# Swapping side chains on a nanobody against an Oscillibacter DUF4313 protein

Target, a DUF4313 domain-containing protein from Oscillibacter (possibly one domain of it): MKKQWTNFPGLHDEHIVSLHKEAYLNNQRLAVEVVAHEGGAEVPYALVTRNFSDEPISGPACSFFDSNNYGYILEWMLREGICTLTGNFVASGYCVYPEVEFDLALLQEGDAGSRAAPALAVLAGQDMLPPG

Starting nanobody (VHH): QVQLVESGGGLVQPGGSLRLSCVASGFTLSGSDMNWFRQAPGKEREFVAGVWSYEGATYYADSVKGRFTVSRDDAKNTVYLQMNSLKPEDTGVYYCKRHDVYTGEDLWGQGTQVTVSS

Structure prediction before any mutation:
Amino acid sequence: MKKQWTNFPGLHDEHIVSLHKEAYLNNQRLAVEVVAHEGGAEVPYALVTRNFSDEPISGPACSFFDSNNYGYILEWMLREGICTLTGNFVASGYCVYPEVEFDLALLQEGDAGSRAAPALAVLAGQDMLPPG
Amino acid sequence: QVQLVESGGGLVQPGGSLRLSCVASGFTLSGSDMNWFRQAPGKEREFVAGVWSYEGATYYADSVKGRFTVSRDDAKNTVYLQMNSLKPEDTGVYYCKRHDVYTGEDLWGQGTQVTVSS
Repeated sequence: MKKQWTNFPGLHDEHIVSLHKEAYLNNQRLAVEVVAHEGGAEVPYALVTRNFSDEPISGPACSFFDSNNYGYILEWMLREGICTLTGNFVASGYCVYPEVEFDLALLQEGDAGSRAAPALAVLAGQDMLPPG
Repeated sequence: QVQLVESGGGLVQPGGSLRLSCVASGFTLSGSDMNWFRQAPGKEREFVAGVWSYEGATYYADSVKGRFTVSRDDAKNTVYLQMNSLKPEDTGVYYCKRHDVYTGEDLWGQGTQVTVSS
């Protein structure tokens, strides 16, 4: 049975969300997207990961979290046991991005990696490939 | 008034210790990631140490691990940086920064000078 949540803090009450795993095109690192369910449709809400390609990652279930934009989502995910802090982080500019390890059993497969990569780069403003 | 005020800086000999304080006014530390940054003359601000809002997990730049300890006291609305085994390269202005995890807004203090010199 696919995991869904009704207590997500970023939406009005009664919204159902699921978490979808994707892969960054350039290095196949884990990307995680929050997807809202509205009227039977899946609507992307937030890409919560960042792809700092020059920084080492602890393993395939790990990713840097975009706590600069989605700190409240990180707190929710930690509280729900969706991920844990690895103790690693990246300081970039004046922002600090923790590395987390996701419980992959709680993530669903996302759409094709190409959709994830372009949309993720645009939404997150990461160093990887802003839209042309 | 929403502000952060650092204190505890000063002149200290190499190998000495200092404890910096960062007192928050106009908001509570709950829901905030708190960081210390420093800036040496002619250099950009660099991350030193921080404490996440969730469960108070701490993290440190490699250059200060084992020598510095960050902590927070939510009852006193204060973040501390205990600096031990100070080196001349630790000299700089130390800034406290709050990142509001709900709004994404950052707040900086005015800084406190730390000088490590023989």

The site combines a helical part (S67, N68, N69, G71, Y72, E75, L78, R79), strands (L85, F89, A91, C95, V96, P98) and loops (P9, G10, G87, N88, Y94). At the start, the binder's CDR3 lies mainly along the helical part, while CDR2 spans helix and strands. Framework residues F37, R45 and W108 surround target Y94, and framework F47 covers target F89, A91 and V96.

Numbering is sequential along each chain, not by an antibody scheme. All structures and binding changes here are computed, and none is confirmed by measurement. Each mutant is built on the current lead, initially the starting nanobody, and compared with it.

## Mutant 1: G31T+Y59D

Binder G31 in CDR1 has no steady contact, while Y59 in CDR2 rests against target F89 and V96. The predicted outcome for binding is a large decline. The mutant cannot be placed reliably on the target. A charged aspartate probably suits this nonpolar patch poorly, though G31T may contribute.

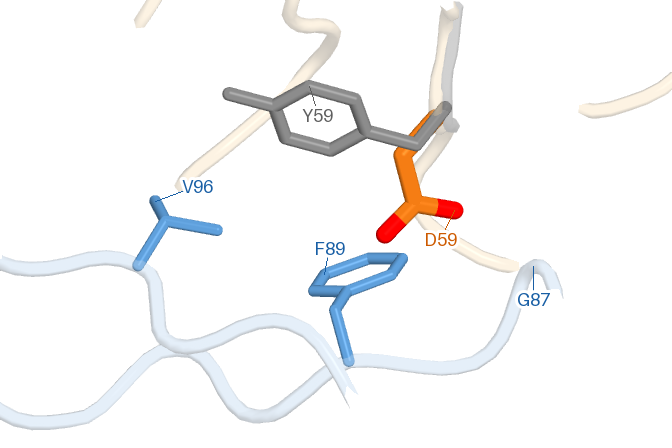
Y59D laid onto the earlier design's pose near target G87, F89 and V96, with the old side chain gray, the new one orange and target residues blue. Only one of the repeated predictions is pictured each time, with dashes for its possible hydrogen bonds; some don't hold up in repeat predictions, and the text doesn't count them.

## Mutant 2: Y54F+V101I+Y102R

Binder Y54 in CDR2 lies against target L78 and R79. In CDR3, V101 contacts target G71 and shares a backbone hydrogen bond with Y72, which binder Y102 also touches. By the model's reckoning, this mutant binds about as well as the current lead, and it is not kept.

F54 retains the tyrosine's contacts, I101 additionally reaches target E75, and R102 only grazes target Y72. A gain at one position may offset a loss at another.

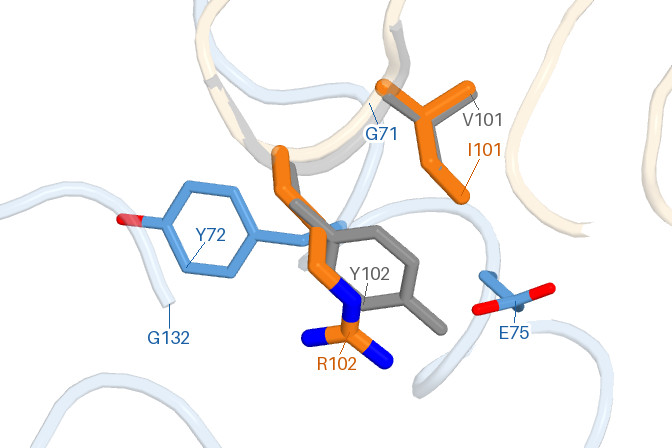
V101I and Y102R with target G71, Y72 and E75.

## Mutant 3: W52V

Binder W52 in CDR2 covers target V96 and P98. The mutant is predicted to be a severely compromised binder, with no dependable docking position. Valine is nonpolar but short, and probably cannot fill the space over these strand residues.

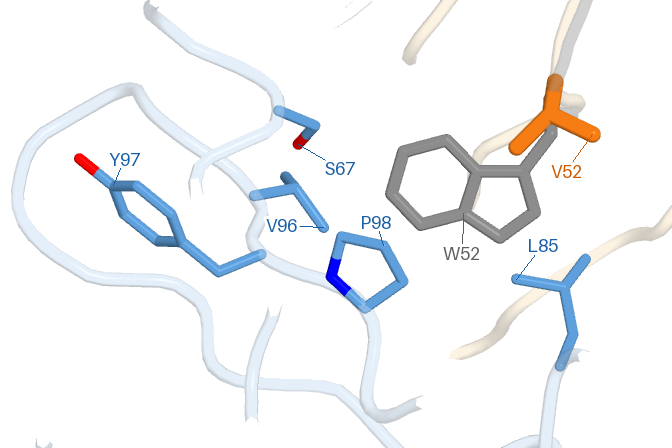
W52V laid onto the earlier design's pose, near target L85, V96 and P98.

## Mutant 4: W52V+Y59K+V101M

These swaps replace the binder's contacts with target V96 and P98 (W52), F89 and V96 (Y59), and G71 and Y72 (V101). Predicted binding falls steeply, and no clear complex emerges. W52V does as much alone, so little can be learned about the other two.

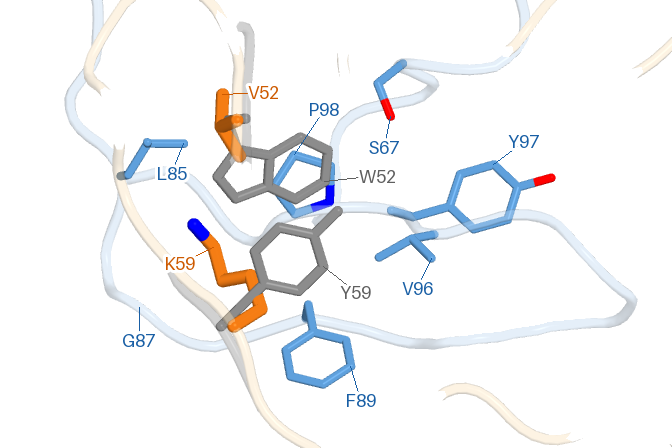
Y59K and W52V laid onto the earlier design's pose, near target F89, V96 and P98.

## Mutant 5: Y54F+Y102R+G104K

Binder Y54 contacts target L78 and R79, Y102 contacts target Y72, and G104 in CDR3 just brushes target N68. The model rates this mutant a stronger binder, and it becomes the current lead with all three swaps.

F54 holds the same contacts, R102 skims target P9, L11 and Y72, and K104 settles against target N69. Lysine offers reach that glycine lacks, which may explain the difference from mutant 2. That mutant also carries V101I, however, so G104K is not isolated.

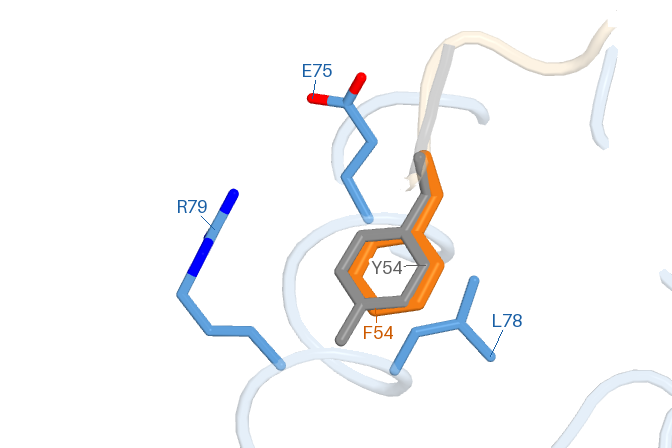
Y54F with target E75, L78 and R79.

## Mutant 6: W52Q+H99D

Binder W52 sits over target V96 and P98. H99 in CDR3 leans on target N68 and hydrogen-bonds to its backbone. The mutant behaves in the model as a badly weakened binder, with an uncertain placement. Glutamine brings polarity to a nonpolar patch, and aspartate cannot donate a hydrogen bond as histidine can. Either could be responsible.

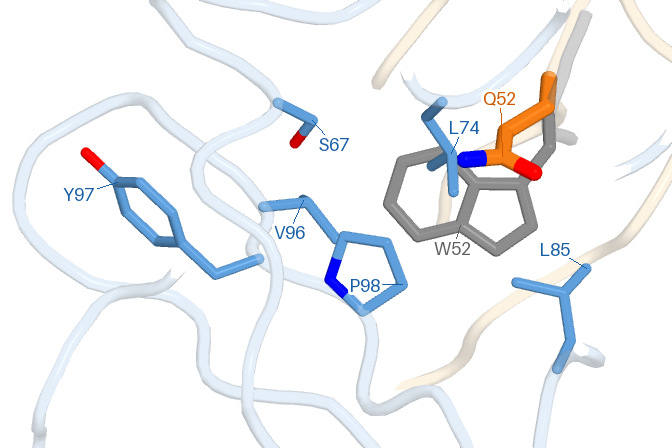
W52Q with target L85, V96 and P98.

## Mutant 7: S53G+V101Y+R102N

Binder S53 in CDR2 hydrogen-bonds to target E75, V101 meets target G71 and Y72, and R102 lightly touches target P9, L11 and Y72. The computed outcome is a large loss of binding, with no trustworthy pose. Glycine removes the serine hydroxyl, and tyrosine may be too bulky against the helix, but the effects cannot be separated.

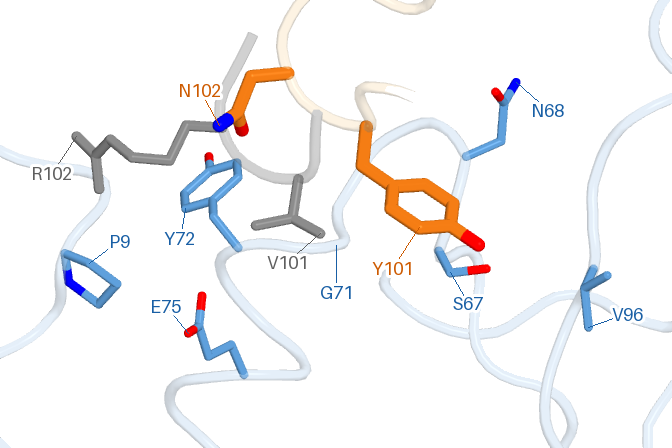
V101Y and R102N with target P9, G71, Y72 and E75.

## Mutant 8: F54M+K97Y+R102Y

Binder F54 contacts target L78 and R79, K97 in CDR3 hydrogen-bonds to the backbone of target Y94, and R102 skims target P9, L11 and Y72. By the model's estimate, this is a much weaker binder, and its docking is unresolved. Y102 is tolerated in the starting design, so suspicion falls on losing the lysine's hydrogen bond or the ring at 54.

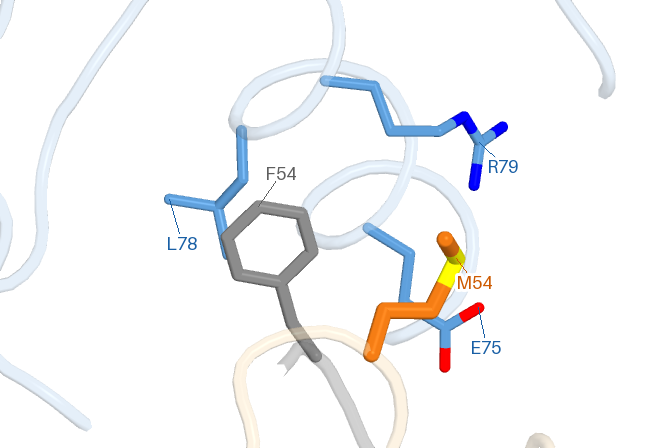
F54M with target E75, L78 and R79.

## Mutant 9: F54Y+V101L+K104G

Binder F54 lies on target L78 and R79, V101 on G71 and Y72, and K104 on N69. The mutant is predicted to be a heavily compromised binder.

Y54 contacts target L78 and hydrogen-bonds to its backbone but leaves R79. L101 keeps the valine's contacts and adds target E75, while G104 gives up target N69 and only brushes N68. Undoing two of mutant 5's swaps may account for part of the drop, and leucine's shape may matter too.

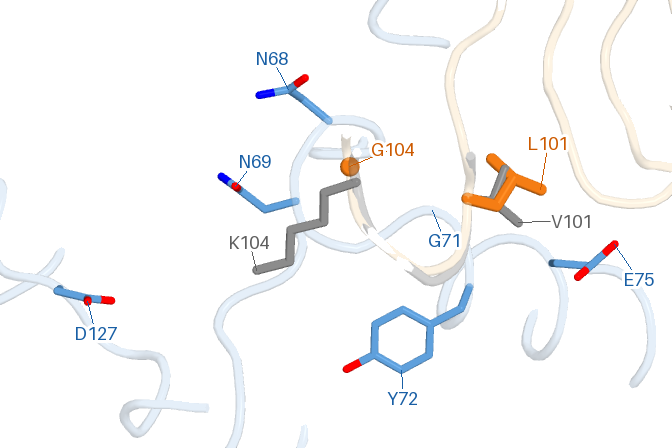
V101L and K104G with target N68, N69, G71, Y72 and E75.

## Mutant 10: S53N+K104T

Binder S53 hydrogen-bonds to target E75, and K104 rests on target N69. Predicted binding declines sharply, and the model finds no convincing arrangement. Asparagine may not fit where serine does, and threonine may fall short of N69. Neither swap is tested alone.

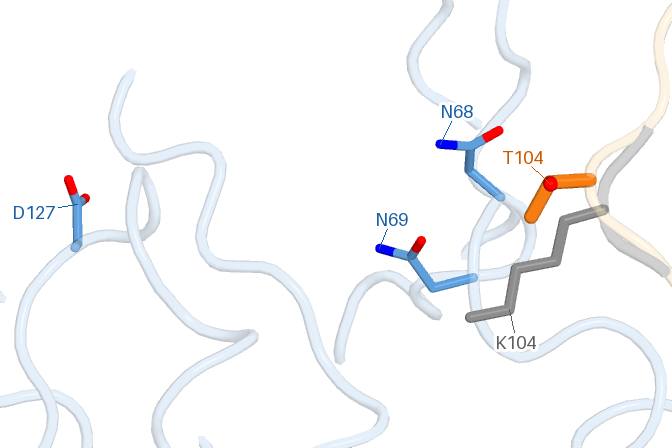
K104T with target N68, N69 and D127.

## Mutant 11: S30T

Binder S30 in CDR1 makes no steady target contact. The model judges the mutant about as good a binder as the current lead, which stays. T30 also makes no steady contact, consistent with a conservative swap outside the interface.

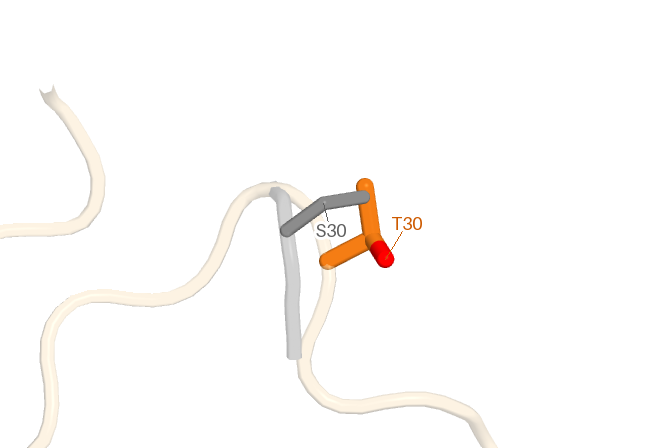
S30T, with no target residue close enough to be drawn.

## Mutant 12: F54R+K97E+V101A

Binder F54 meets target L78 and R79, K97 bonds to the Y94 backbone, and V101 meets G71 and Y72. This mutant is computed to be a far poorer binder, without a settled pose. Each swap has a plausible cost: arginine puts positive charge beside target R79, glutamate cannot donate the lysine's hydrogen bond, and alanine covers less of the helix.

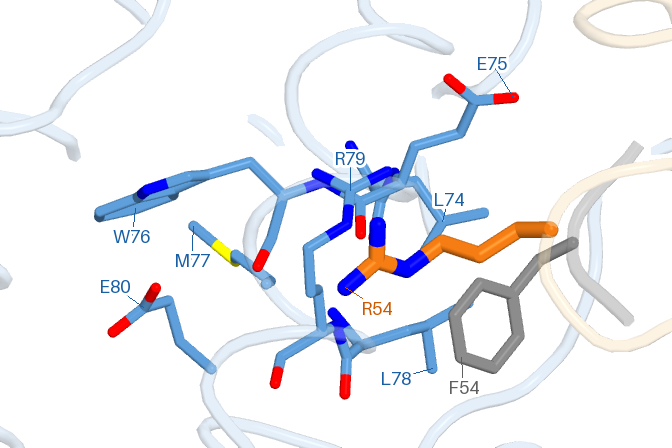
F54R laid onto the earlier design's pose, near target E75, L78 and R79.

## Mutant 13: N35D

Binder N35 in CDR1 has only marginal contact with target V96. The predicted result is a large decline in binding.

D35 touches V96 just as lightly, while binder Y59 shifts from target V96 to G87. These small changes hardly explain the drop. One possibility is the cost of burying a charge near a nonpolar surface.

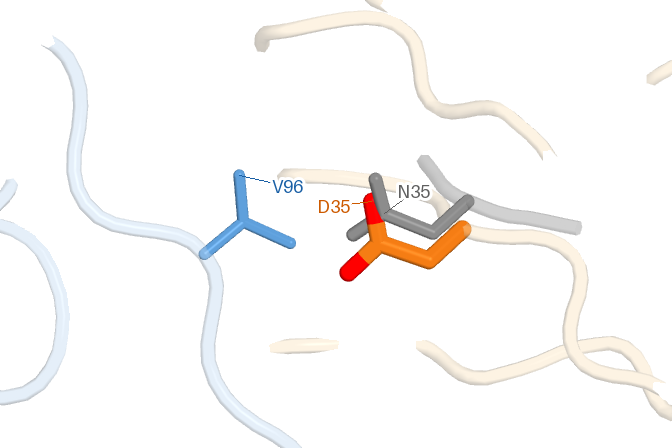
N35D with target V96.

## Mutant 14: S30T+V101I

Binder S30 has no steady contact, and V101 touches target G71 and bonds to the Y72 backbone. By the model's reckoning, the mutant binds more strongly, and both swaps enter the current lead.

T30 still makes no steady contact. I101 keeps the backbone bond and now fits against target G71, Y72 and E75. Since S30T alone changes little, isoleucine's extra carbon is the likely source of the gain. Mutant 2 includes V101I without a net gain, so the benefit may depend on the surrounding residues.

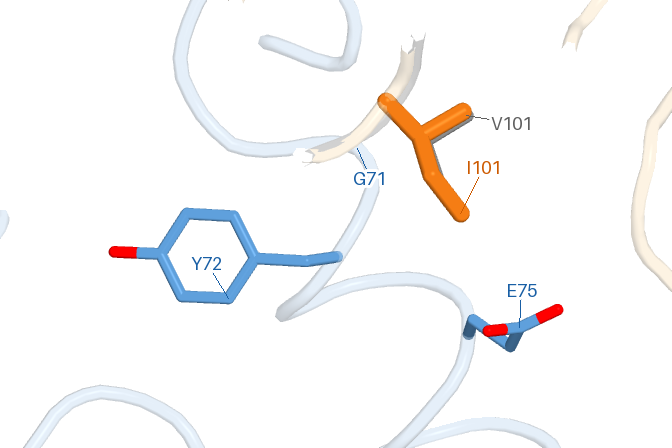
V101I with target G71, Y72 and E75.

## Mutant 15: F54R+I101L

Binder F54 contacts target L78 and R79, and I101 spans target G71, Y72 and E75. The mutant is modelled as a greatly weakened binder.

R54 keeps target L78 but loses R79, perhaps through charge repulsion. L101 retains the backbone bond but no longer nestles against target Y72, and binder W52 picks up target S67. Both leucine mutants at 101 fare poorly in prediction, hinting that isoleucine's branching fits better, though both carry other swaps.

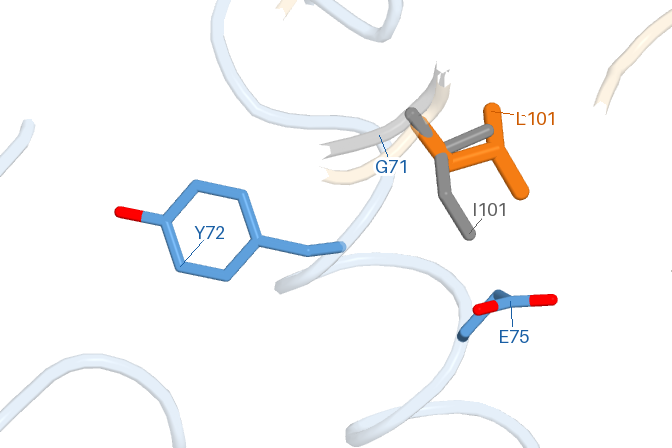
I101L with target G71, Y72 and E75.

## Mutant 16: Y59S

In the current lead, binder Y59 lies against target F89. Predicted binding declines. S59 still contacts F89, but a small polar side chain probably covers that ring less well than tyrosine does.

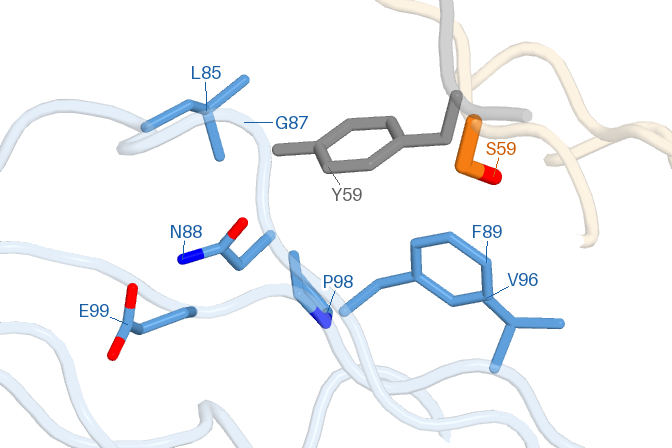
Y59S with target G87, F89, V96 and P98.

## Mutant 17: W52L

Binder W52 rests on target V96 and P98. The model finds this mutant a stronger binder, and it becomes the current lead.

L52 keeps target P98 and trades V96 for L85. The position evidently does not need an aromatic ring. Leucine may be long enough to reach where valine cannot, while fitting more easily than tryptophan.

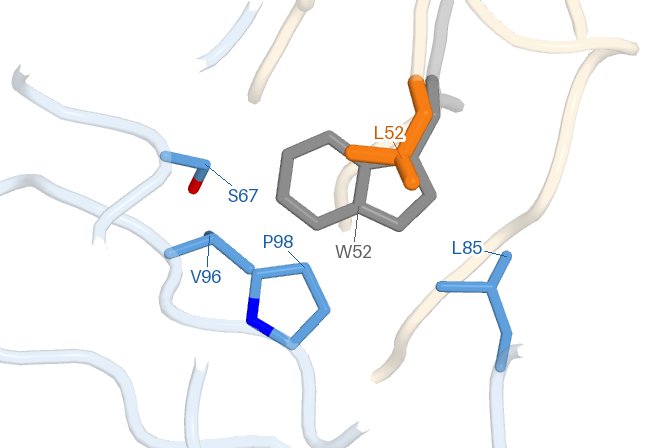
W52L with target L85, V96 and P98.

## The final design

The best design is mutant 17, carrying S30T+W52L+Y54F+V101I+Y102R+G104K. It is predicted to bind far better than the start, with a confidently modelled interface.

Final sequence: QVQLVESGGGLVQPGGSLRLSCVASGFTLTGSDMNWFRQAPGKEREFVAGVLSFEGATYYADSVKGRFTVSRDDAKNTVYLQMNSLKPEDTGVYYCKRHDIRTKEDLWGQGTQVTVSS

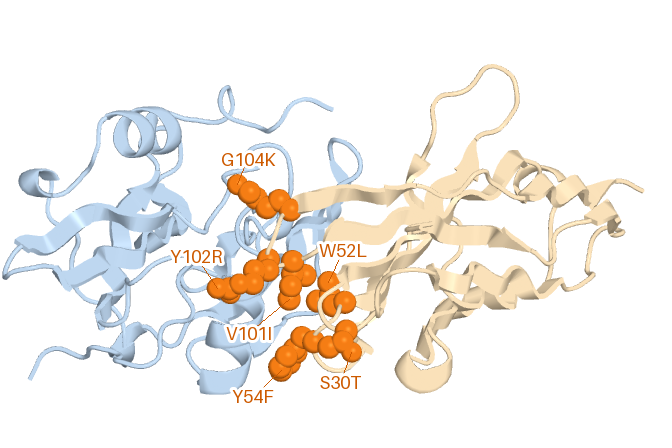
The whole final complex, with the target pale blue, the binder pale orange and side chains that differ from the start as orange spheres.

## What this target wants

On the strands, the predictions favor well-fitted nonpolar side chains: leucine at binder 52 against target L85 and P98, and tyrosine at 59 against target G87, F89 and P98. Framework F47 covers target F89, A91 and V96, while F37, R45 and W108 surround target Y94. These framework positions are never varied.

Along the helical part, they favor phenylalanine at binder 54 against target L78 and R79, isoleucine at 101 against G71, Y72 and E75, and lysine at 104 against N69, though none of these is tested alone. Binder K97 and H99 supply hydrogen bonds to the target backbone, at Y94 and at S67 and N68 respectively, and appear worth keeping. So does S53, although its bond to target E75 is not evident in the final model. Positions 30 and 102 seem more tolerant.

The clearest things to avoid, by prediction, are valine at 52, serine at 59 and aspartate at 35. Combined swaps also caution against a charge at 54 or 59, leucine at 101, and removing the hydrogen-bond donors at 97 and 99.